The site on this SRPBCC family protein posed a problem of mixed chemistry. A binder had to cover a nonpolar patch, formed by helical leucines and a proline-rich loop, while accommodating the glutamates and lysine around its rim.

Target sequence: MIVSSAKHQRIVNVPKDYLWKRISDFKNIGTLLPPPIIDEVKCESNEIGSLRYLTLGEKQKYPGEIIERLEVEYNQSFFVYSIVDTSCLPVRNYIAAITLKEISKKQTEAAITSNWVDKSSSPEEMKKMFEALYELMFLNSETQYIEINNNES

Starting minibinder, 74 residues: SEEIKREGNETYEQVKALARRLARKAKGKLSEEFKNYLEIVKEMYELMKGNPEFLLKMMEMIKKELEAEEAKLD

Modelled complex:
């Protein structure tokens, strides 16, 4: 049994309310990560306990279906989700927590930490893949924020 | 499209070169967090090769961050 973890933390150059809206909009995760990571999302609700069904395409390292559950949403600052063990990823008991702290009107300190039982042939590569996905979430948020502000001018 | 893909790949090569230059200027004093960040950048490149427009934007943003870090060492 290999218990693995990932952590990624930095200042994200967007307002906290903007980043929170993106992260907490559980059913619209398809906009959180850049294409072509997620091909399709099926989700009916943003309520705690809801499931979202993500389809990863054949070009991904682990193509297939990922099922995620919204576990905790608190104070526009704390968000927890899990990956259901029947998902196409070689992990069990995956849980992740995201925390946001306002630094300024334009900057948010964001952190995501996760733990899982690793079933892959390369736990270090799994850790890097998750950490890359976490950073892509932050970078994509920054890119889209810039685009929104440019278009509204 | 094909030009944007080329520019993204060129910028990634510039990011790698800049990271090597930073390592030399730091004389082995780079934090573990920074070394881990560079590994994340490599993985992000692999994930985004199929999205040349985002890859270029991403690599330009990363390049700017590394240039700022280099300025702290000068």
């Amino acid at each position: 049994m290999i218990v693995s973890s990932a952590k990624h933390q930095r200042i994200v150059n967007v307002p906290k309310d903007y980043l929170w809206k993106r992260i907490s909009d559980f059913k619209n995760i398809g906009t959180l990560l850049p294409p072509p990571i997620i091909d399709e999302v099926k989700c009916e609700s943003n309520e705690i306990g809801s499931l979202r069904y993500l389809t990863l395409g054949e070009k991904q390292k682990y193509p297939g279906e990922i099922i995620e559950r919204l576990e905790v949403e608190y104070n526009q600052s704390f968000f927890v989700y899990s990956i259901v063990d029947t998902s196409c990823l070689p992990v069990r008991n995956y849980i992740a927590a995201i925390t946001l702290k306002e630094i300024s009107k334009k900057q948010t300190e964001a952190a995501i930490t996760s733990n899982w039982v690793d079933k892959s042939s390369s736990p270090e590569e799994m850790k890097k893949m998750f950490e890359a996905l976490y950073e892509l979430m932050f970078l994509n948020s920054e890119t889209q924020y810039i685009e929104i502000n440019n278009n509204e001018s | 499209s094909e030009e944007i893909k080329r520019e993204g790949n060129e910028t990634y090569e510039q990011v790698k070169a800049l990271a090597r230059r930073l390592a030399r200027k730091a004389k082995g004093k780079l934090s573990e967090e920074f070394k881990n960040y560079l590994e994340i950048v490599k993985e992000m490149y692999e994930l985004m090769k199929g999205n040349p427009e985002f890859l270029l934007k991403m690599m330009e943003m990363i390049k700017k961050e590394l240039e700022a870090e280099e300025a702290k060492l000068d």

All structures were modeled, so every effect on binding is a prediction rather than a measurement.

In the starting design, binder helices 2 and 3 lay against the target's helical stretch from K128 to E147, and the loop between them met target P35. Each variant was made from the running best, initially this design. All substitutions refer to binder positions.

## Variant 1: N36E

For this binder, N36E was predicted to hinder binding severely. N36, on helix 2, had donated a hydrogen bond to target E131. Glutamate would replace that donor with a negative charge, so repulsion was a plausible reason why no reliable complex emerged. N36 was retained.

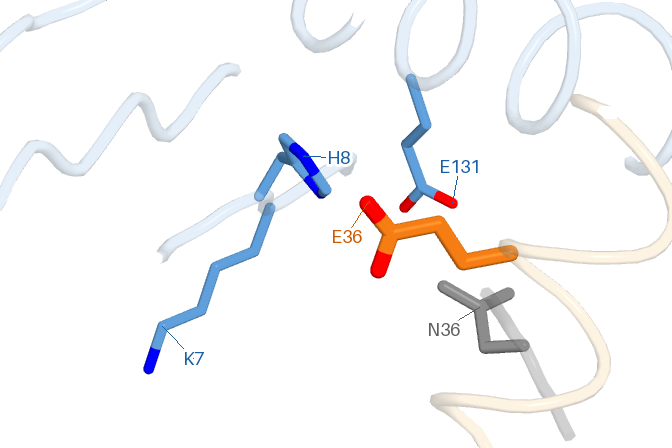
N36E overlaid on the earlier pose near target K7, H8 and E131, with the old side chain gray, the new one orange and target residues blue. The close-ups each come from a single predicted structure, whose polar contacts are dashed; some don't hold up in repeat predictions, and the text doesn't count them.

## Variant 2: K57N+M58V

Against the running best, K57N+M58V likely lost heavily on predicted binding. On helix 3, K57 had formed a salt bridge with target E147, and M58 had rested on target L139. The variant could not be placed with confidence and was dropped. Asparagine lacks lysine's charge and reach, while valine is shorter than methionine and less suited to a helix, so either could have contributed.

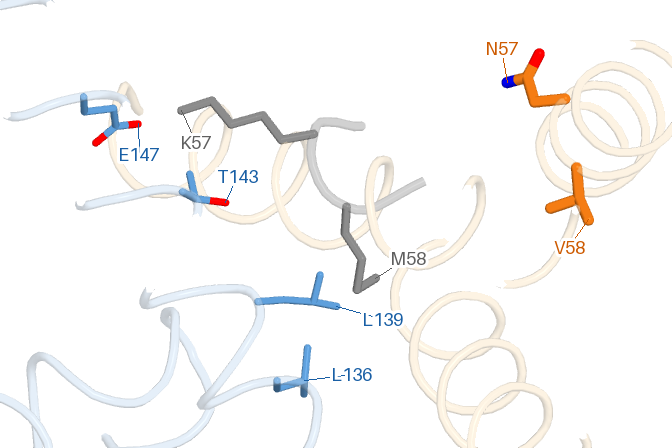
K57N+M58V overlaid on the earlier pose, with target L136, L139, T143 and E147.

## Variant 3: N36H+M44L

Per the model, N36H+M44L probably impaired recognition of the target greatly. N36 had bonded to target E131, while M44, also on helix 2, had nestled among target A132, E135, L136 and L139. No dependable pose remained. A bulkier ring at 36 or a branched chain at 44 may have fitted poorly, but the effects were not separable, and neither substitution was kept.

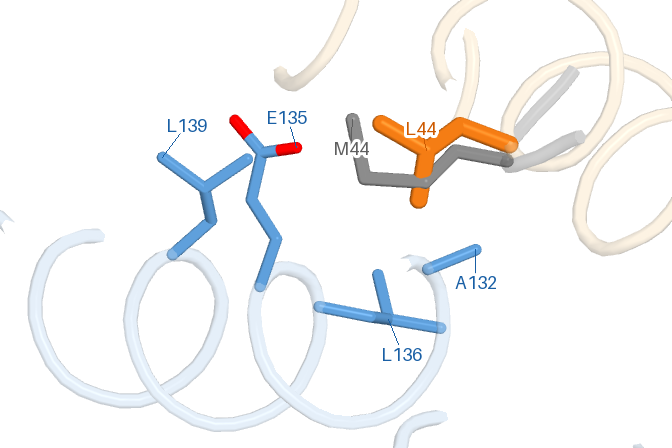
M44L with target A132, E135, L136 and L139.

## Variant 4: L47A+F54W

The L47A+F54W variant was predicted to bind the target far less tightly than the running best. L47 on helix 2 had touched target L133 and L136, and F54 on helix 3 had met target P34, L136 and N140. The new arrangement was uncertain. Alanine could have left a cavity, or tryptophan could have crowded its neighbors. Both were discarded.

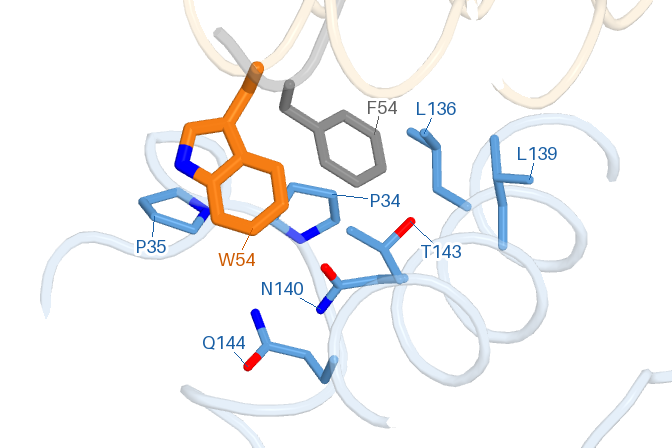
F54W with target P34, P35, L136, L139, N140 and T143.

## Variant 5: L47T

L47T was flagged as probably much looser than the running best in the model. Leucine's contacts with target L133 and L136 gave way to an unresolved interface. Threonine is shorter, polar and less favorable in a helix, which suggested that this nonpolar patch needed leucine's hydrocarbon reach. L47 stayed.

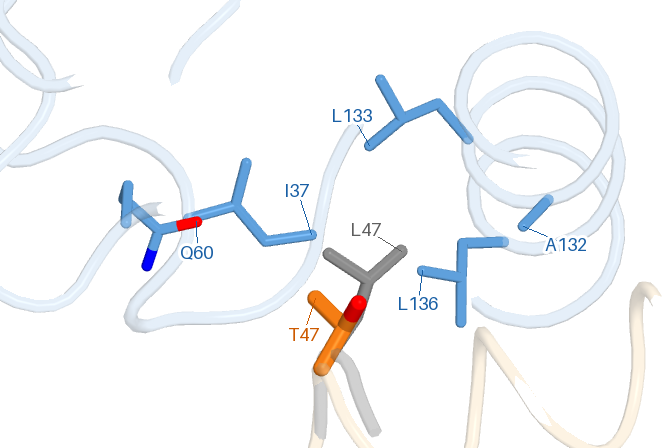
L47T overlaid on the earlier pose, with target I37, Q60, A132, L133 and L136.

## Variant 6: M44K

For this binder, M44K was expected to hinder binding strongly. Although target E135 offered a possible charge partner, methionine's other neighbors, target A132, L136 and L139, were nonpolar. The cost of burying an ammonium group among them may explain why the variant found no convincing placement. It was set aside.

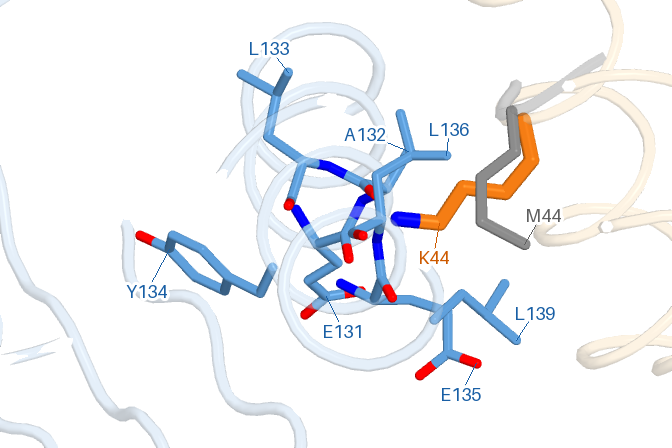
M44K overlaid on the earlier pose, with target residues including A132, E135, L136 and L139.

## Variant 7: I40N+F54W

Against the running best, I40N+F54W likely lost by a wide margin on computed binding. I40 on helix 2 had lain across target E131, A132 and E135, and F54 had sat between target P34, L136 and N140. No trustworthy contacts could be assigned afterward. Asparagine removed nonpolar surface and tryptophan added bulk, but neither was isolated, and the pair was dropped.

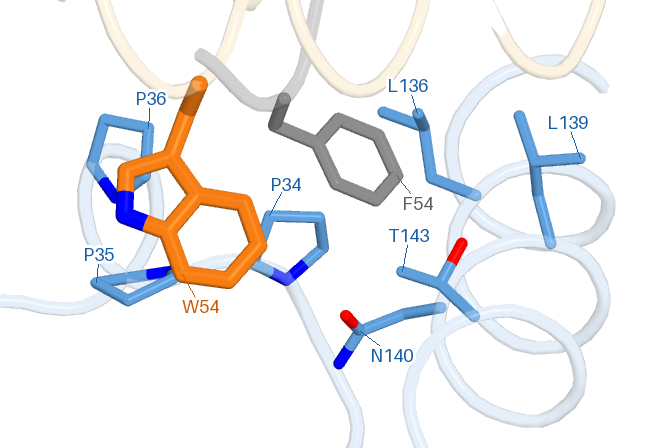
F54W beside target P34, P35, P36, L136, L139 and N140.

## Variant 8: N36D

Per the model, N36D probably impaired target recognition severely. Aspartate nearly matches asparagine in shape, yet it could not donate the hydrogen bond to target E131, and the binder's position became uncertain. Together with N36E, this pointed to charge or the missing donor, more than length, as the difficulty. N36 was again retained.

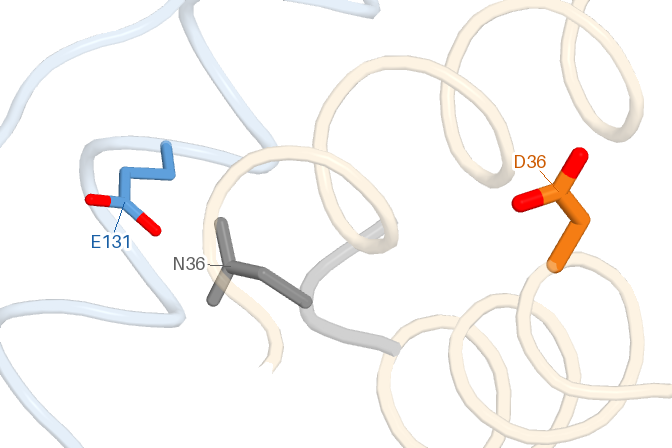
N36D overlaid on the earlier pose, with target E131.

## Variant 9: K57M

The complex between the target and the K57M variant was computed to be less tight than that of the running best. The salt bridge to target E147 disappeared, and methionine settled against target T143 instead. That packing apparently did not repay the loss of a charge pair at the acidic rim, so K57 stayed.

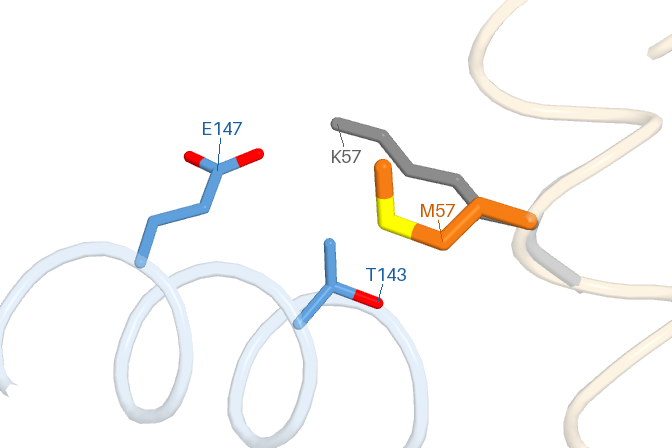
K57M with target T143 and E147.

## Variant 10: M44A+M48Q

The prediction flagged M44A+M48Q as probably far looser than the running best. M44 had covered the target helix around L136, while M48, late in helix 2, had spanned target P34 and L136. The variant had no well-defined binding mode and was not kept. Lost bulk at 44, added polarity at 48, or both could have been responsible.

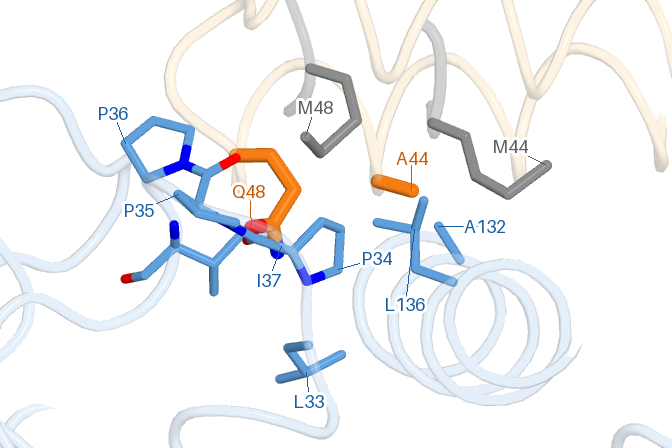
M44A+M48Q overlaid on the earlier pose, with target L33 through I37, A132 and L136.

## Variant 11: F54N

For this binder, F54N was predicted to hinder binding greatly. The phenyl ring had joined the target's loop at P34 to its helix at L136 and N140. A small amide presumably could not fill that space or shield it from water, and no reliable pose was obtained. F54 remained.

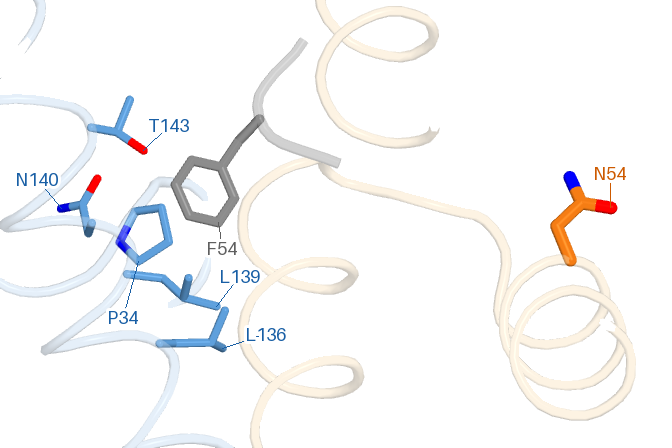
F54N overlaid on the earlier pose, with target P34, L136, L139, N140 and T143.

## Variant 12: M48K

Against the running best, M48K likely lost badly on modeled binding. Methionine had touched target P34 and L136, whose side chains offer nothing to neutralize a charge. With lysine, the complex could not be confidently modeled. As at binder position 44, stripping water from a charged group seemed the likely penalty, and the substitution was discarded.

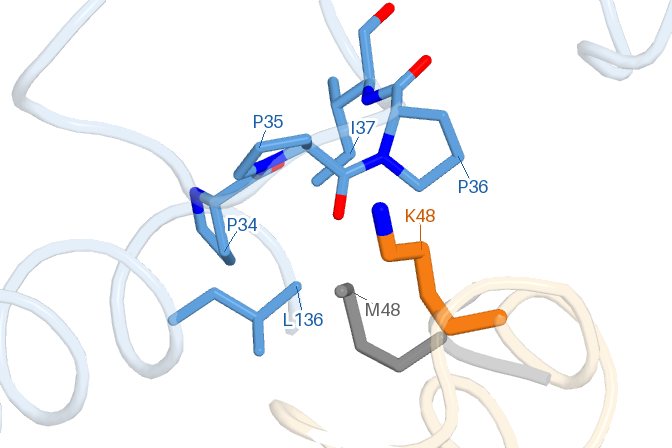
M48K overlaid on the earlier pose, with target P34, P35, P36, I37 and L136.

## Variant 13: M44H+N51W

Per the model, M44H+N51W probably caused a large loss of target recognition. M44 had occupied a mostly nonpolar patch, and N51, in the binder's loop, had leaned on target P35 and hydrogen-bonded to its backbone. The new geometry was unresolved. Either a rigid polar ring at 44 or a bulky indole at 51 might have disturbed the fit. The starting design remained the running best.

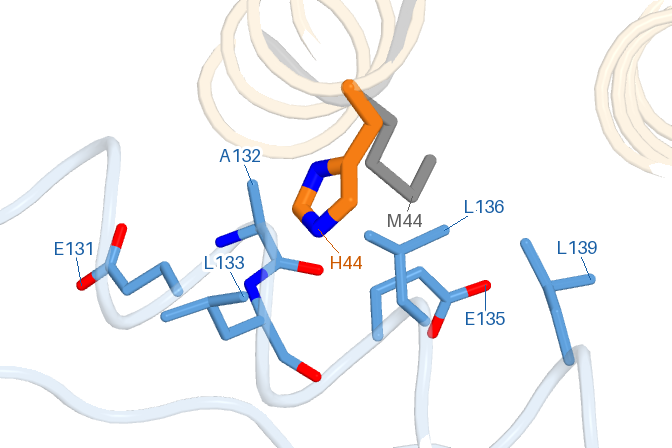
M44H overlaid on the earlier pose, with target E131, A132, L133, E135, L136 and L139.

## Variant 14: M48I+E69K

The M48I+E69K variant was predicted to bind the target far more tightly than the running best. Position 48 kept its contact with target L136 and exchanged target P34 for I37. Elsewhere, binder L47 gained a backbone hydrogen bond to target Q60, and binder K57 gained packing against target T143. Position 69, on helix 3, made no lasting target contact as either residue.

Branched isoleucine may have fitted the aliphatic patch more snugly, while E69K may have helped through overall charge near an acidic surface. Neither was tested alone, so the gain belonged to the pair. Both were carried forward in the new running best.

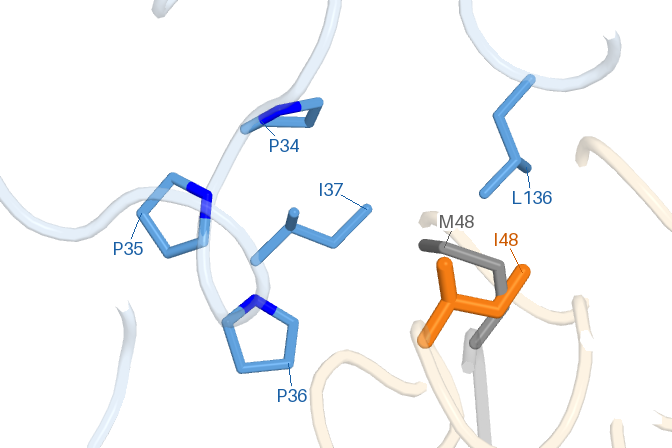
M48I with target P34, P35, P36, I37 and L136.

## Variant 15: L47T+N51W

L47T+N51W was flagged by the model as probably much looser than the running best. L47 had contacted target I37, A132, L133 and L136, with its backbone bonded to target Q60. N51 had bonded to the backbone of target P35 and rested against target P35 and P36. No credible pose survived. L47T had already fared poorly alone in the starting design, so the role of N51W remained unclear. Neither was kept.

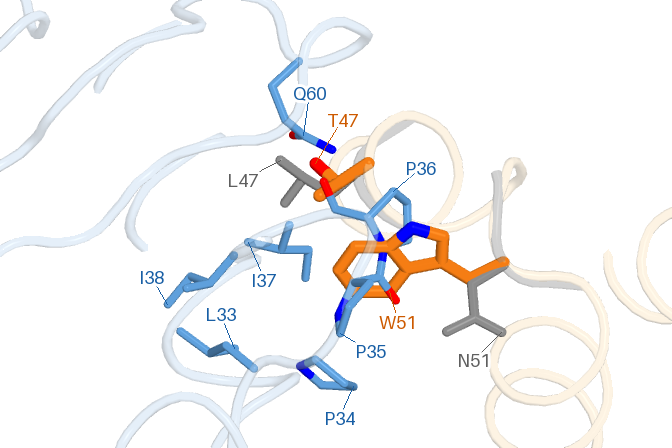
L47T+N51W overlaid on the earlier pose, with target L33 through I38 and Q60.

## Variant 16: I40F+N51M

For this binder, I40F+N51M was expected to hinder binding sharply. I40 had fitted against target E131, A132 and E135, where a phenyl ring may have been too large. Methionine at 51 could not reproduce asparagine's hydrogen bond to the backbone of target P35. With the placement uncertain and the substitutions combined, the cause stayed open, and the running best was unchanged.

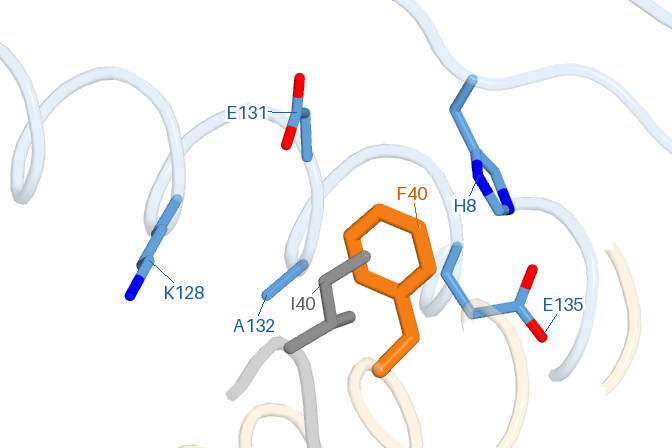
I40F with target H8, K128, E131, A132 and E135.

## Variant 17: E43A

Against the running best, E43A likely won on predicted binding. On helix 2, glutamate had lain against target K128, M129 and A132 without forming a salt bridge, whereas alanine touched only target K128. Binder M61 traded target T143 for I146, binder M44 lost target A132, and binder L47 lost target L136. Binder E65 also came close to the like-charged target E142.

These contacts did not readily explain the gain. Alanine may have stabilized the helix or removed the cost of partly burying a carboxylate. The substitution was carried forward.

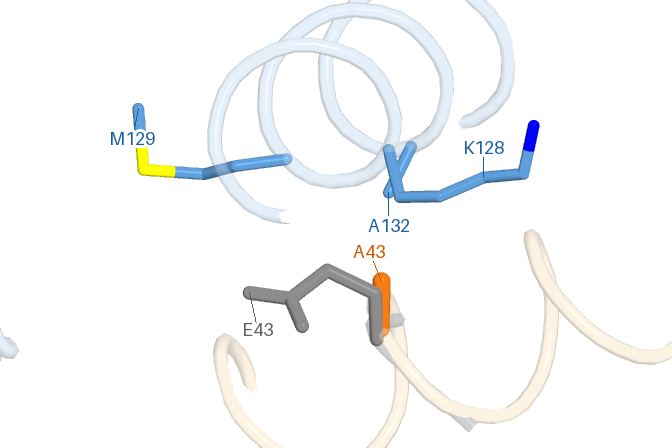
E43A with target K128, M129 and A132.

## The resulting design

The best design overall was E43A+M48I+E69K, with predicted binding far better than that of the start.

Final sequence: SEEIKREGNETYEQVKALARRLARKAKGKLSEEFKNYLEIVKAMYELIKGNPEFLLKMMEMIKKELEAKEAKLD

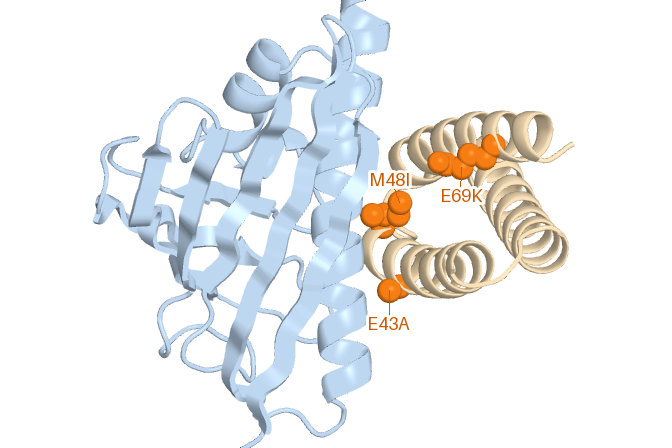
The whole final complex, with the target pale blue, the binder pale orange and the side chains that differ from the start as orange spheres.

## What the predictions favored

The predictions favored a closely fitted nonpolar face over target A132, L133, L136 and L139 and the adjoining proline-rich loop. Binder I40, M44, L47 and I48 supplied it from helix 2, and F54, M58 and M61 from helix 3. Single substitutions supported methionine over lysine at 44 and 48, leucine over threonine at 47, and phenylalanine over asparagine at 54. Isoleucine at 48 was favored in combination with K69, while the evidence at 40 and 58 came only from paired substitutions, and 61 was untested.

At the rim, the favored binder had a neutral amide at 36, bonded to target E131 initially and to target K128 in the final complex. It also had a small alanine at 43 and a lysine at 57 to pair with target E147. Binder N51 kept its bond to the backbone of target P35, although it was never varied alone.

The predictions argued against acids at binder position 36, charged or small polar side chains in the nonpolar center, and loss of the positive charge at 57. Larger aromatics at 40, 51 and 54 appeared only in losing pairs, which made them suspect without establishing their individual effects.